Mutations at the interface of a minibinder for a LUD domain-containing protein

The target is a LUD domain-containing protein from Bacillota, and the sequence used may be one domain of it. The binder is a minibinder of 67 residues.

Target sequence: MAEREELISAFSAQAQALGAEVYRASSPEEARALVKRLIEATGVRRVALASSPLLAPLNLALVIEAAGAELVKGSLREQAEQAEMGITAFELAVAETGTLVQDATELDTRLFSMLPPIHLALIPVKGLVANLEEALNYWLAKGEIPGYMAFISGPSRTADIERVLTIGVHGPGRLLIVLLGEEEAELND

Starting design: MSRLDVAKKIAKAAEKLQKKVEFSEEGKKNLERYKKRIEEYEEKGPSDEELKGKPEIMQLEIQIKKN

Modelled complex:
Amino acid sequence: MAEREELISAFSAQAQALGAEVYRASSPEEARALVKRLIEATGVRRVALASSPLLAPLNLALVIEAAGAELVKGSLREQAEQAEMGITAFELAVAETGTLVQDATELDTRLFSMLPPIHLALIPVKGLVANLEEALNYWLAKGEIPGYMAFISGPSRTADIERVLTIGVHGPGRLLIVLLGEEEAELND
Amino acid sequence: MSRLDVAKKIAKAAEKLQKKVEFSEEGKKNLERYKKRIEEYEEKGPSDEELKGKPEIMQLEIQIKKN
């Protein structure tokens, strides 16, 4: 509880120092309002939304439309190339380094985090760990190590995308992080 | 902590993982390039190109060899 608030504060400070923008939403309704506001503020017209069990309860397709933007369609590559913002979810983040740890096994997650100029990343606060060793131990202990893993500590460059996909496009110039979570004192775990 | 310190910690974490699971050839190449960019950043600092664009040491992708 107090420990999670310390992780949130440390992650936010470090991620911001590395160039990310960090926001917090304590409920699904706050998350929807925040995402709508971020879409409006960035002025993006076309948004790609990765499929994720973490995002499904938020109904972000409706939020995108309510913000006046279009959810892109087509093949995953067409969607990623057209989108001005890619929305993805994360299971883990590392407070000490300000790092998002992505299971990038799914192609939509990889493409939507790399190709659009703005990456909007959502992560539950329960996925915050203190350091990189704890993040690796989480995956190792589960016995289910993703086939692709990405460590994201700020905006990217095209070189990483070109190696994997041979597309020759830029990585995201902006990284917006939304921490999803309930106030710790109210959960009584 | 600095970009350089973060990148060094990520590289070390990836090396520890590499001792426990086999990386694909692409994953091995990505890690070696990442480590080389860290060395370049240490020697020269941000290049003129990096100041105009995004820092290259902010992301690492690894790929595990599929069975």
């Amino acid at each position: 509880m107090a420990e999670r608030e310390e992780l949130i504060s440390a992650f936010s400070a470090q991620a911001q120092a590395l160039g990310a923008e960090v926001y917090r939403a304590s409920s699904p309704e706050e998350a929807r309002a925040l995402v709508k506001r971020l879409i409006e503020a960035t002025g993006v017209r076309r948004v790609a939304l990765a499929s994720s069990p973490l995002l499904a309860p938020l109904n972000l397709a409706l939020v995108i439309e309510a913000a006046g933007a279009e959810l892109v369609k087509g093949s995953l590559r067409e969607q990623a190339e057209q989108a001005e913002m890619g929305i993805t979810a994360f299971e883990l983040a590392v407070a000490e380094t300000g790092t998002l740890v992505q299971d990038a096994t799914e192609l939509d997650t990889r493409l939507f985090s790399m190709l659009p100029p703005i990456h909007l990343a959502l992560i539950p606060v329960k996925g915050l760990v203190a350091n990189l060793e704890e993040a690796l131990n989480y995956w190792l202990a589960k016995g289910e190590i993703p086939g692709y893993m990405a460590f994201i500590s700020g905006p990217s460059r095209t070189a990483d995308i070109e190696r994997v996909l041979t597309i020759g496009v830029h990585g995201p110039g902006r990284l917006l992080i939304v921490l999803l979570g309930e106030e710790e004192a109210e959960l009584n775990d | 902590m600095s970009r350089l310190d973060v990148a060094k910690k990520i590289a070390k974490a990836a090396e520890k993982l590499q001792k426990k699971v086999e990386f694909s050839e692409e994953g091995k190449k990505n890690l070696e390039r990442y480590k080389k960019r860290i060395e370049e950043y240490e020697e020269k600092g941000p290049s003129d190109e990096e100041l105009k664009g995004k820092p290259e040491i902010m992301q690492l992708e690894i790929q595990i060899k599929k069975n």

No binding has been measured here: the structures, and the effects described for each mutation, are all output from a structure prediction model.

The starting design meets the target along two main stretches. The first is binder helix 1. V6 lies against target L18 and T97, K9 forms a salt bridge with target E96, and I10 and A13 pack on target L132. Further along, K16 pairs with target E133, while L17 and K20 rest on target L136 and L140. The second stretch is a strand near the binder's C-terminus, which runs beside a target strand. M58, L60, I62 and I64 share backbone hydrogen bonds with target S153, F151, M149 and G147, and between them E61 forms a salt bridge with target R110. Just before this strand, E56 forms a salt bridge with target R157. In what follows, "the parent" is the best design so far, and each trial is judged against it.

Trial 1 combines V6->Y and I64->L. In the parent, V6 packs on target L18 and T97, and I64 packs on target I145 and G147 while its backbone bonds to G147. The pair is predicted to be strongly harmful, and the parent stays. The model finds no placement it trusts, so there are no new contacts to read. Tyrosine is much larger than valine and may not fit at position 6, but the trial does not separate the two mutations.

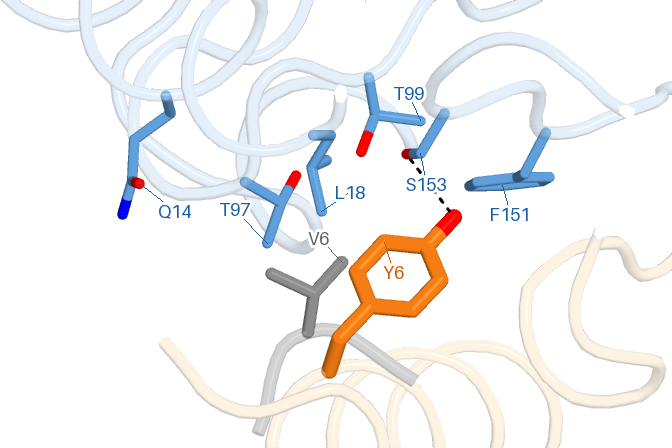
Close-up of V6->Y, with the old side chain in gray, the new one in orange and target residues including L18, T97 and F151 in blue. These views use one predicted model apiece and draw its polar contacts as dashes; some don't hold up in repeat predictions, and the text doesn't count them.

Trial 2 combines R33->M, in binder helix 2, with K66->I, near the C-terminus. Neither original residue has a steady contact with the target. Predicted binding is essentially unchanged, and the parent is kept. M33 and I66 find no steady contact either, which fits the flat result. Small shifts appear elsewhere: G53 gains a backbone hydrogen bond to target S156, P55 packs on target G171, and R3 leaves target L18.

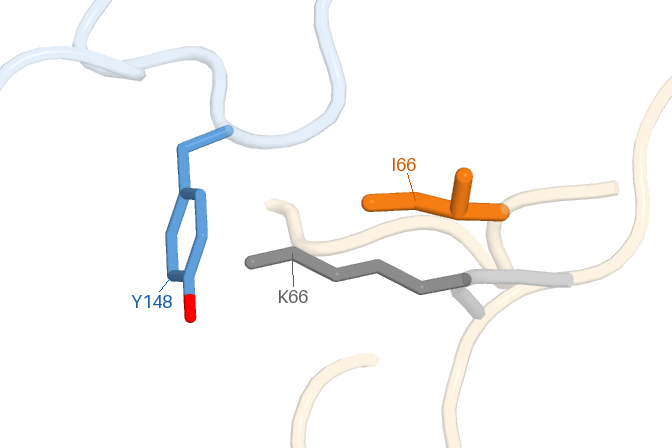
Close-up of K66->I, with target residue Y148.

Trial 3 brings together V6->Y, Q59->Y and E61->D. V6 has the contacts already described, Q59 packs on target I152, and E61 holds its salt bridge with target R110. The predicted effect is strongly negative, so the parent does not change. Again no trustworthy placement emerges. V6->Y is common to this trial and the first, which makes it a suspect. Aspartate keeps the charge of glutamate but is shorter, and its own effect cannot be told from this set.

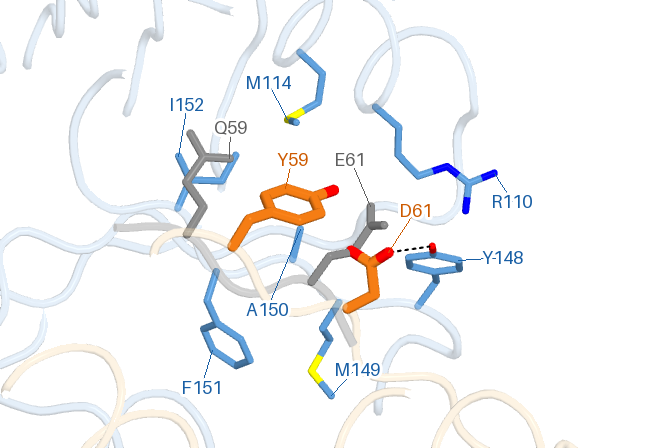
Close-up of Q59->Y and E61->D, with target residues including R110, Y148, F151 and I152.

Trial 4 makes L17->R in helix 1, R33->Y in helix 2 and G53->Q in helix 3. Only L17 has a steady contact in the parent, packing on target L136. The combination is predicted to diminish binding, and the parent stays. R17 makes only loose contact with target L136, L140 and I145, Q53 grazes target T158, Y33 reaches nothing, and K20 loses its packing on L140. A charged side chain is probably a poor match for this greasy patch.

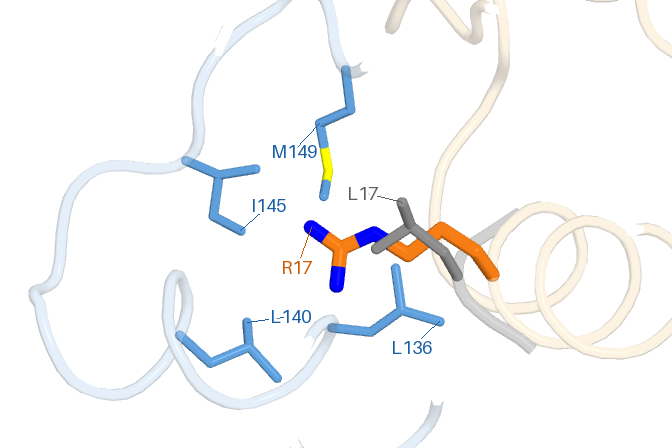
Close-up of L17->R, with target residues L136, L140, I145 and M149.

Trial 5 pairs M1->Q with K9->Y. M1 bonds through its backbone to target Q14 and packs on E96; K9 packs on target E96 and T97 and forms a salt bridge with E96. Predicted binding is reduced, and the parent is retained. Y9 does find partners, with hydrogen bonds to E96 and to the backbone of L132 and packing on T97 and L132, but Q1 is left with faint contacts. The loss of a positive charge facing E96 may matter, as may the weaker hold at position 1.

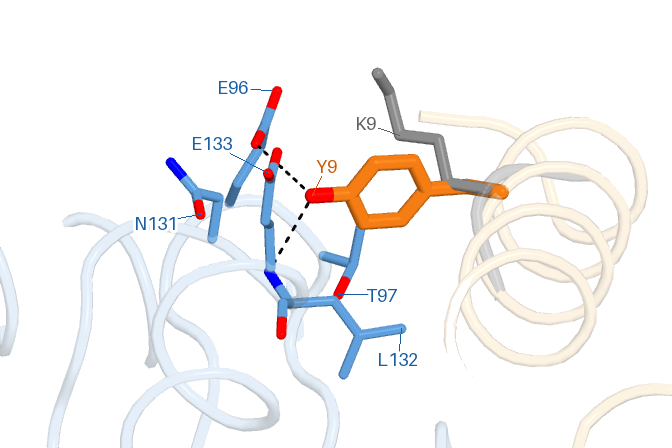
Close-up of K9->Y, with target residues including E96, T97 and L132.

Trial 6 joins V6->Q and Q63->V. V6 packs on target L18 and T97, and Q63 packs on target Y148 with a hydrogen bond to it. The pair is predicted to be strongly harmful, and the parent remains. Q6 keeps the packing and even adds a hydrogen bond to the backbone of T97, while V63 still packs on Y148 without its hydrogen bond. The binder shifts, and the backbone bonds of M1 to Q14 and M58 to S153 disappear. A polar side chain may sit badly at position 6, though the local contacts alone do not explain so large a drop.

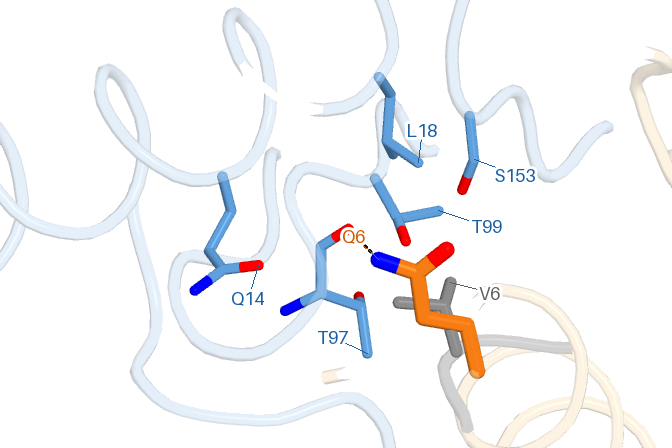
Close-up of V6->Q, with target residues Q14, L18, T97, T99 and S153.

Trial 7 makes K54->W in helix 3 and I62->V in the strand. K54 has no steady contact, while I62 packs on target M149 and shares backbone hydrogen bonding with it. The two mutations together are predicted to be harmless, with no gain to carry forward. V62 keeps both contacts and also packs on target F151; W54 only brushes S156 and D160. Valine is slightly smaller than isoleucine but just as apolar, which probably explains why it is tolerated here.

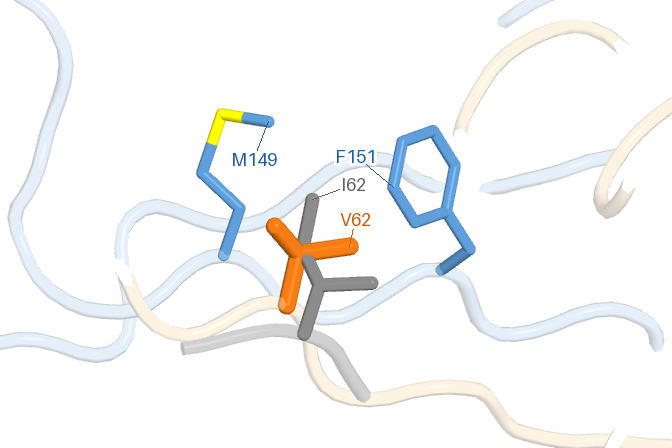
Close-up of I62->V, with target residues M149 and F151.

Trial 8 combines K20->R and P55->L. K20 packs on target L140, and P55 has no steady contact. Predicted binding is about the same, and the parent stays. R20 packs on L140 as lysine did, and L55 lightly meets target S156. Arginine has the same charge as lysine and a similarly long chain, so a neutral result is unsurprising.

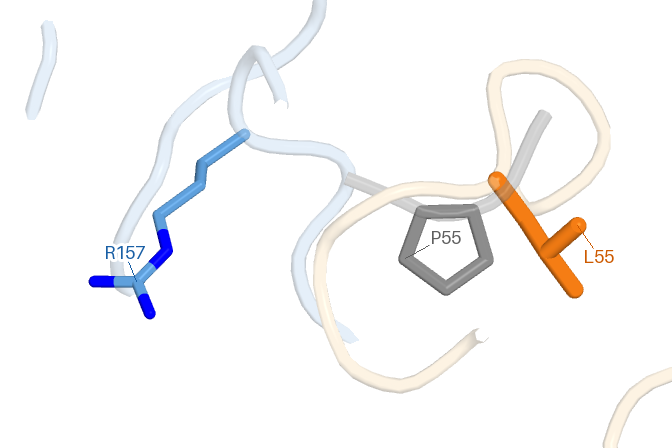
Close-up of P55->L, with target residue R157.

Trial 9 pairs M1->Y with N30->D in helix 2. M1 bonds through its backbone to target Q14 and packs on E96; N30 has only a faint contact with target R163. The predicted effect is close to nil, and the parent is kept. Y1 retains both contacts and adds a hydrogen bond to E96, while D30 touches nothing steadily. The binder moves a little, with new contacts from G53 and P55 offset by lost packing from R3 and I62, so the extra bond brings no clear net benefit.

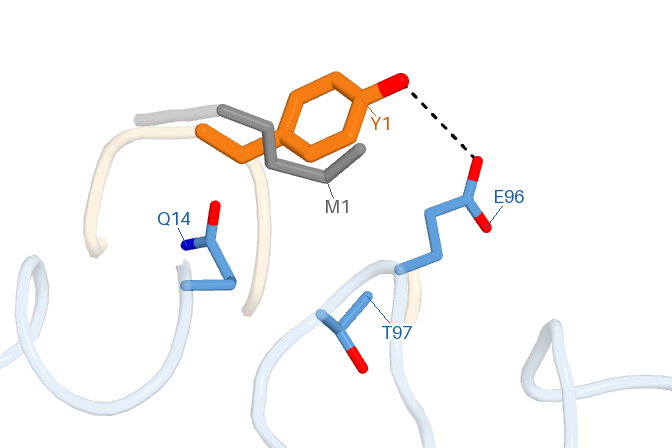
Close-up of M1->Y, with target residues Q14, E96 and T97.

Trial 10 makes K52->A and P55->L in helix 3, and M58->Q just before the strand. K52 and P55 have no steady contact; M58 packs on target S153 and pairs with it through the backbone. The set is predicted to be helpful, and this design becomes the new parent. Q58 keeps the backbone pairing and now packs on target G154, P155 and S156. R3 gains a hydrogen bond to the backbone of P155, and E56 one to T158. Glutamine's polar side chain may suit this loop better than methionine's, but the credit belongs to the set.

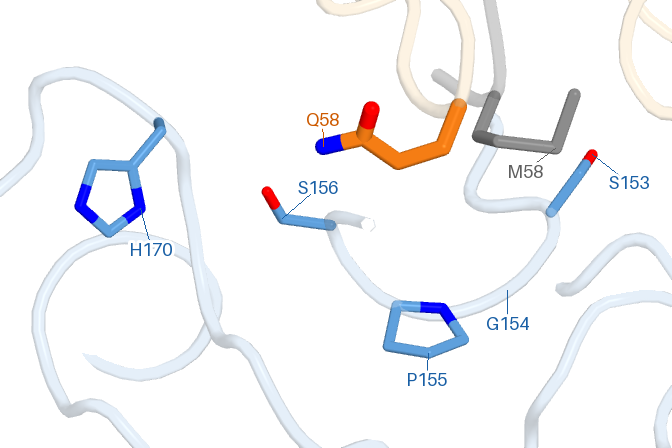
Close-up of M58->Q, with target residues S153, G154, P155, S156 and H170.

Trial 11 applies K9->M, L17->V and I62->E to the new parent. K9 holds its salt bridge with target E96, L17 packs on L136 and M149, and I62 packs on M149 and F151 beside its backbone bond. The predicted effect is strongly negative, and the parent stays. No reliable placement is found. Losing the charge opposite E96 and putting a charge among apolar residues at position 62 are both plausible causes, which this trial cannot separate.

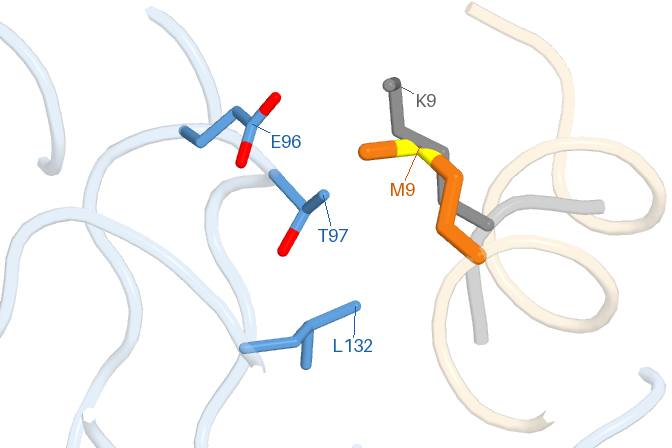
Close-up of K9->M, with target residues E96, T97 and L132.

Trial 12 combines S2->G, R3->H and E61->N. S2 barely meets target L18. R3 hydrogen-bonds to the backbone of L18 and P155 but lies close to target R157, a like charge, and E61 has its salt bridge with target R110. Predicted binding is unchanged on balance, and the parent is retained. H3 keeps the bond to L18, packs on it and bonds to R157, whereas N61 has only light contact with M149 and A150. Better contacts at position 3 may offset the lost salt bridge.

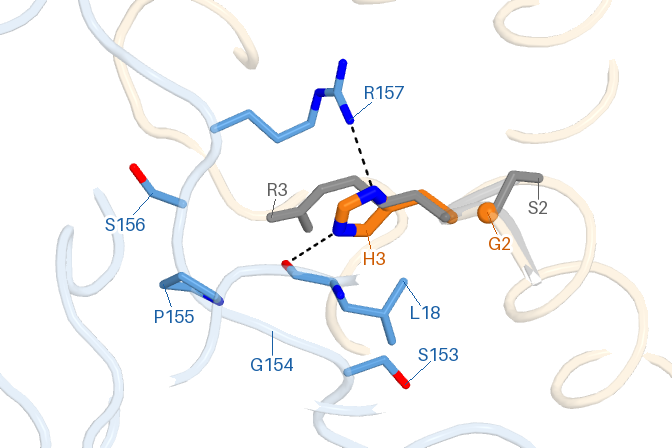
Close-up of R3->H and S2->G, with target residues including L18, P155 and R157.

Trial 13 makes L17->G, L60->P and I64->V. L17 packs on target L136 and M149, L60 pairs through its backbone with F151, and I64 packs on I145 and G147 with a backbone bond to G147. The combination is predicted to be strongly harmful, and the parent remains. G17 barely reaches L136, P60 loses the pairing, and V64 keeps only I145. Glycine has no side chain to pack, and proline lacks the backbone hydrogen that pairing can use, so both probably contribute.

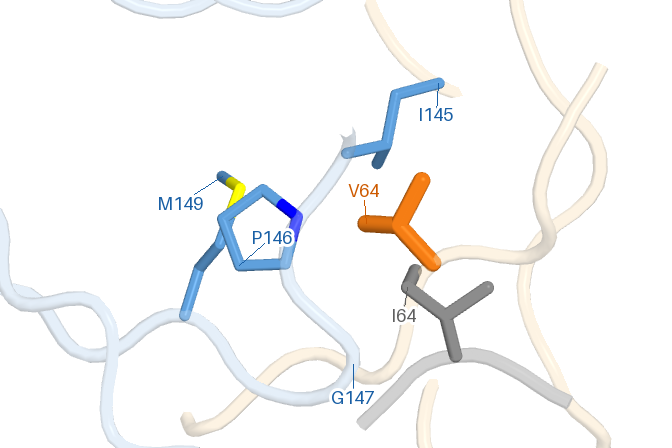
Close-up of I64->V, with target residues I145, P146, G147 and M149.

Trial 14 joins K20->W and G53->S. In this parent K20 lightly meets target N137 and L140, and G53 lightly meets T158. Predicted binding is reduced, and the parent does not change. W20 packs on L140 more firmly than lysine did, and S53 loses its faint contact. The contacts do not explain the decline.

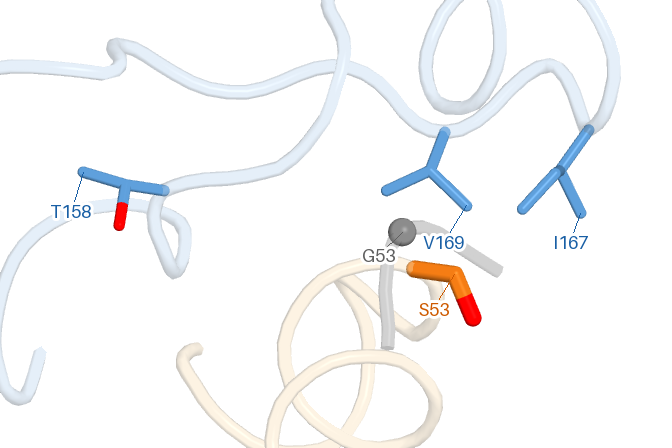
Close-up of G53->S, with target residues T158, I167 and V169.

Trial 15 pairs L17->F with A52->K. L17 packs on target L136 and M149; A52 has no steady contact. The two together are predicted to boost binding, and the result becomes the parent. F17 packs on L136, L140, I145 and M149, K52 still touches nothing, and E49 gains a salt bridge with target R157. A large aromatic ring probably fills this apolar patch better than leucine does.

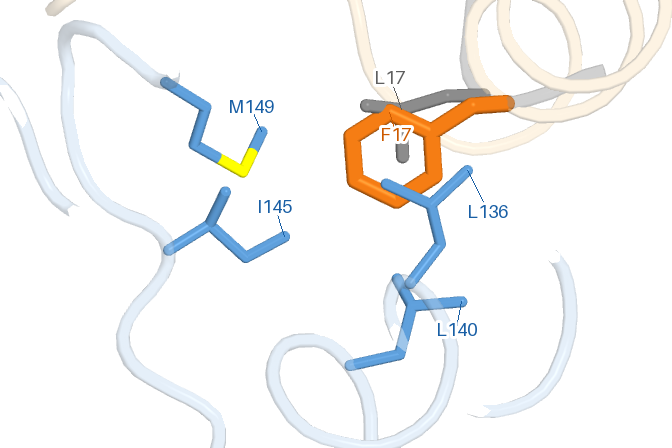
Close-up of L17->F, with target residues L136, L140, I145 and M149.

Trial 16 makes K54->L and Q58->P. K54 has faint contact with target T158 and I161, while Q58 pairs through its backbone with S153 and packs on G154, P155 and S156. The pair is predicted to be strongly harmful, and the parent stays. Neither L54 nor P58 has a steady contact, and the salt bridge from E49 and the hydrogen bond from Y41, both to R157, are lost as well. Proline's missing backbone hydrogen is a likely part of the problem at position 58.

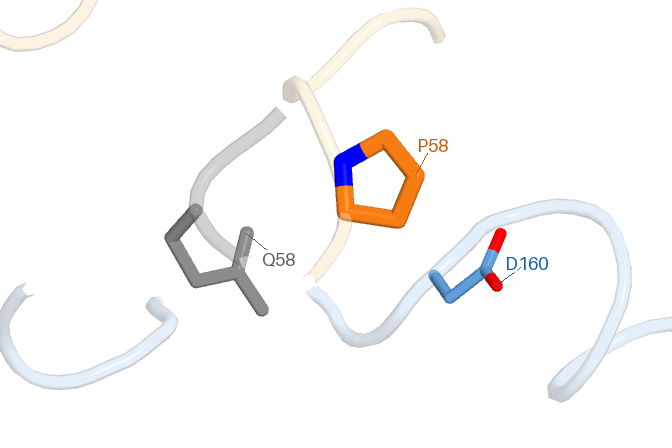
Close-up of Q58->P, with the old binder laid onto the new pose and target residue D160.

Trial 17 combines Y41->E in helix 2 with L60->A in the strand. Y41 hydrogen-bonds to target R157, and L60 pairs through its backbone with F151. The predicted effect is negative, and the parent is kept. A60 keeps the pairing and packs on F151, but E41 reaches nothing, and E49 loses its salt bridge with R157. The weaker hold on R157 is a plausible reason, since the strand contact survives.

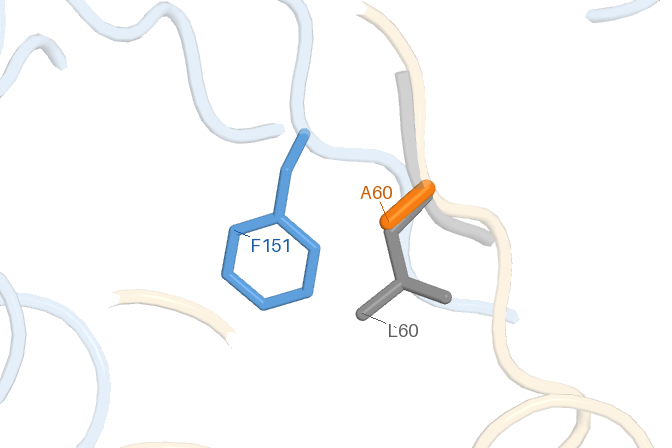
Close-up of L60->A, with target residue F151.

Trial 18 makes Q59->W, L60->R and I62->V in the strand. Q59 packs on target I152, L60 pairs through its backbone with F151, and I62 pairs with M149 and packs on M149 and F151. Predicted binding falls sharply, and the parent stands. W59 only grazes F151, R60 turns to the backbone of S113 and packs on I152, and V62 keeps only F151. The backbone pairing at 60 and 62 is gone, perhaps because the bulkier side chains at 59 and 60 do not fit.

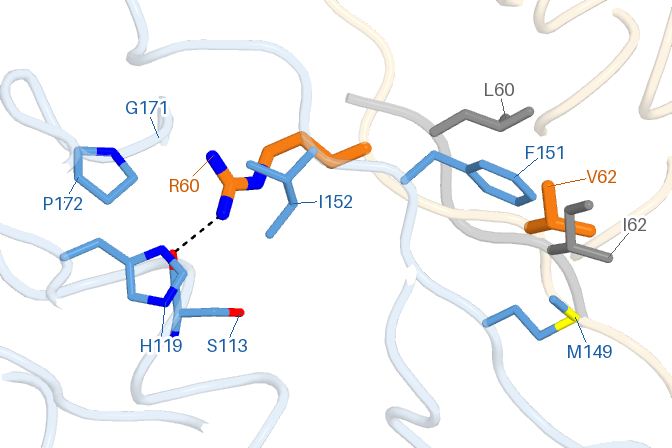
Close-up of L60->R and I62->V, with target residues including S113, M149, F151 and I152.

The best design overall is the one from trial 15. It differs from the start by L17->F, P55->L and M58->Q, and its predicted binding is far better than that of the starting design.

Final design: MSRLDVAKKIAKAAEKFQKKVEFSEEGKKNLERYKKRIEEYEEKGPSDEELKGKLEIQQLEIQIKKN

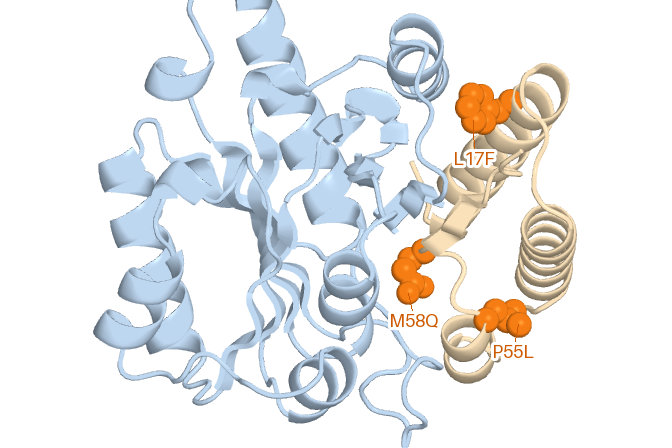
The whole final complex, with the target in pale blue, the binder in pale orange and the side chains that differ from the start as orange spheres.

Taken together, the predictions favor a binder that keeps both stretches of contact. On helix 1, position 6 faces target L18 and T97 and seems to want a small apolar residue: every trial with tyrosine or glutamine there fares far worse, though always alongside other mutations. Position 9 favors lysine, whose charge suits target E96; tyrosine and methionine both appear in losing sets. Position 17 favors a large apolar side chain against L136, L140, I145 and M149. Phenylalanine appears in a winning pair, while arginine, valine and glycine appear in losing sets. Position 20 accepts lysine or arginine, and tryptophan is doubtful.

Along the strand, the backbone pairing with target residues 147 to 153 is worth protecting. Proline at 58 or 60 is best avoided, and glutamine at 58 looks well suited to the loop at G154 to S156. Position 62 wants an apolar residue; valine is tolerated in one trial, and its presence in a losing set may reflect its companions. Bulky aromatics at 59 and arginine at 60 are risky, though never tested alone. The salt bridge from E61 to target R110 looks useful but perhaps not essential, since asparagine is tolerated in one combination. Near target R157, the predictions favor keeping Y41 and the acidic E49. Positions without steady contact, such as 33 and 66, appear free to vary.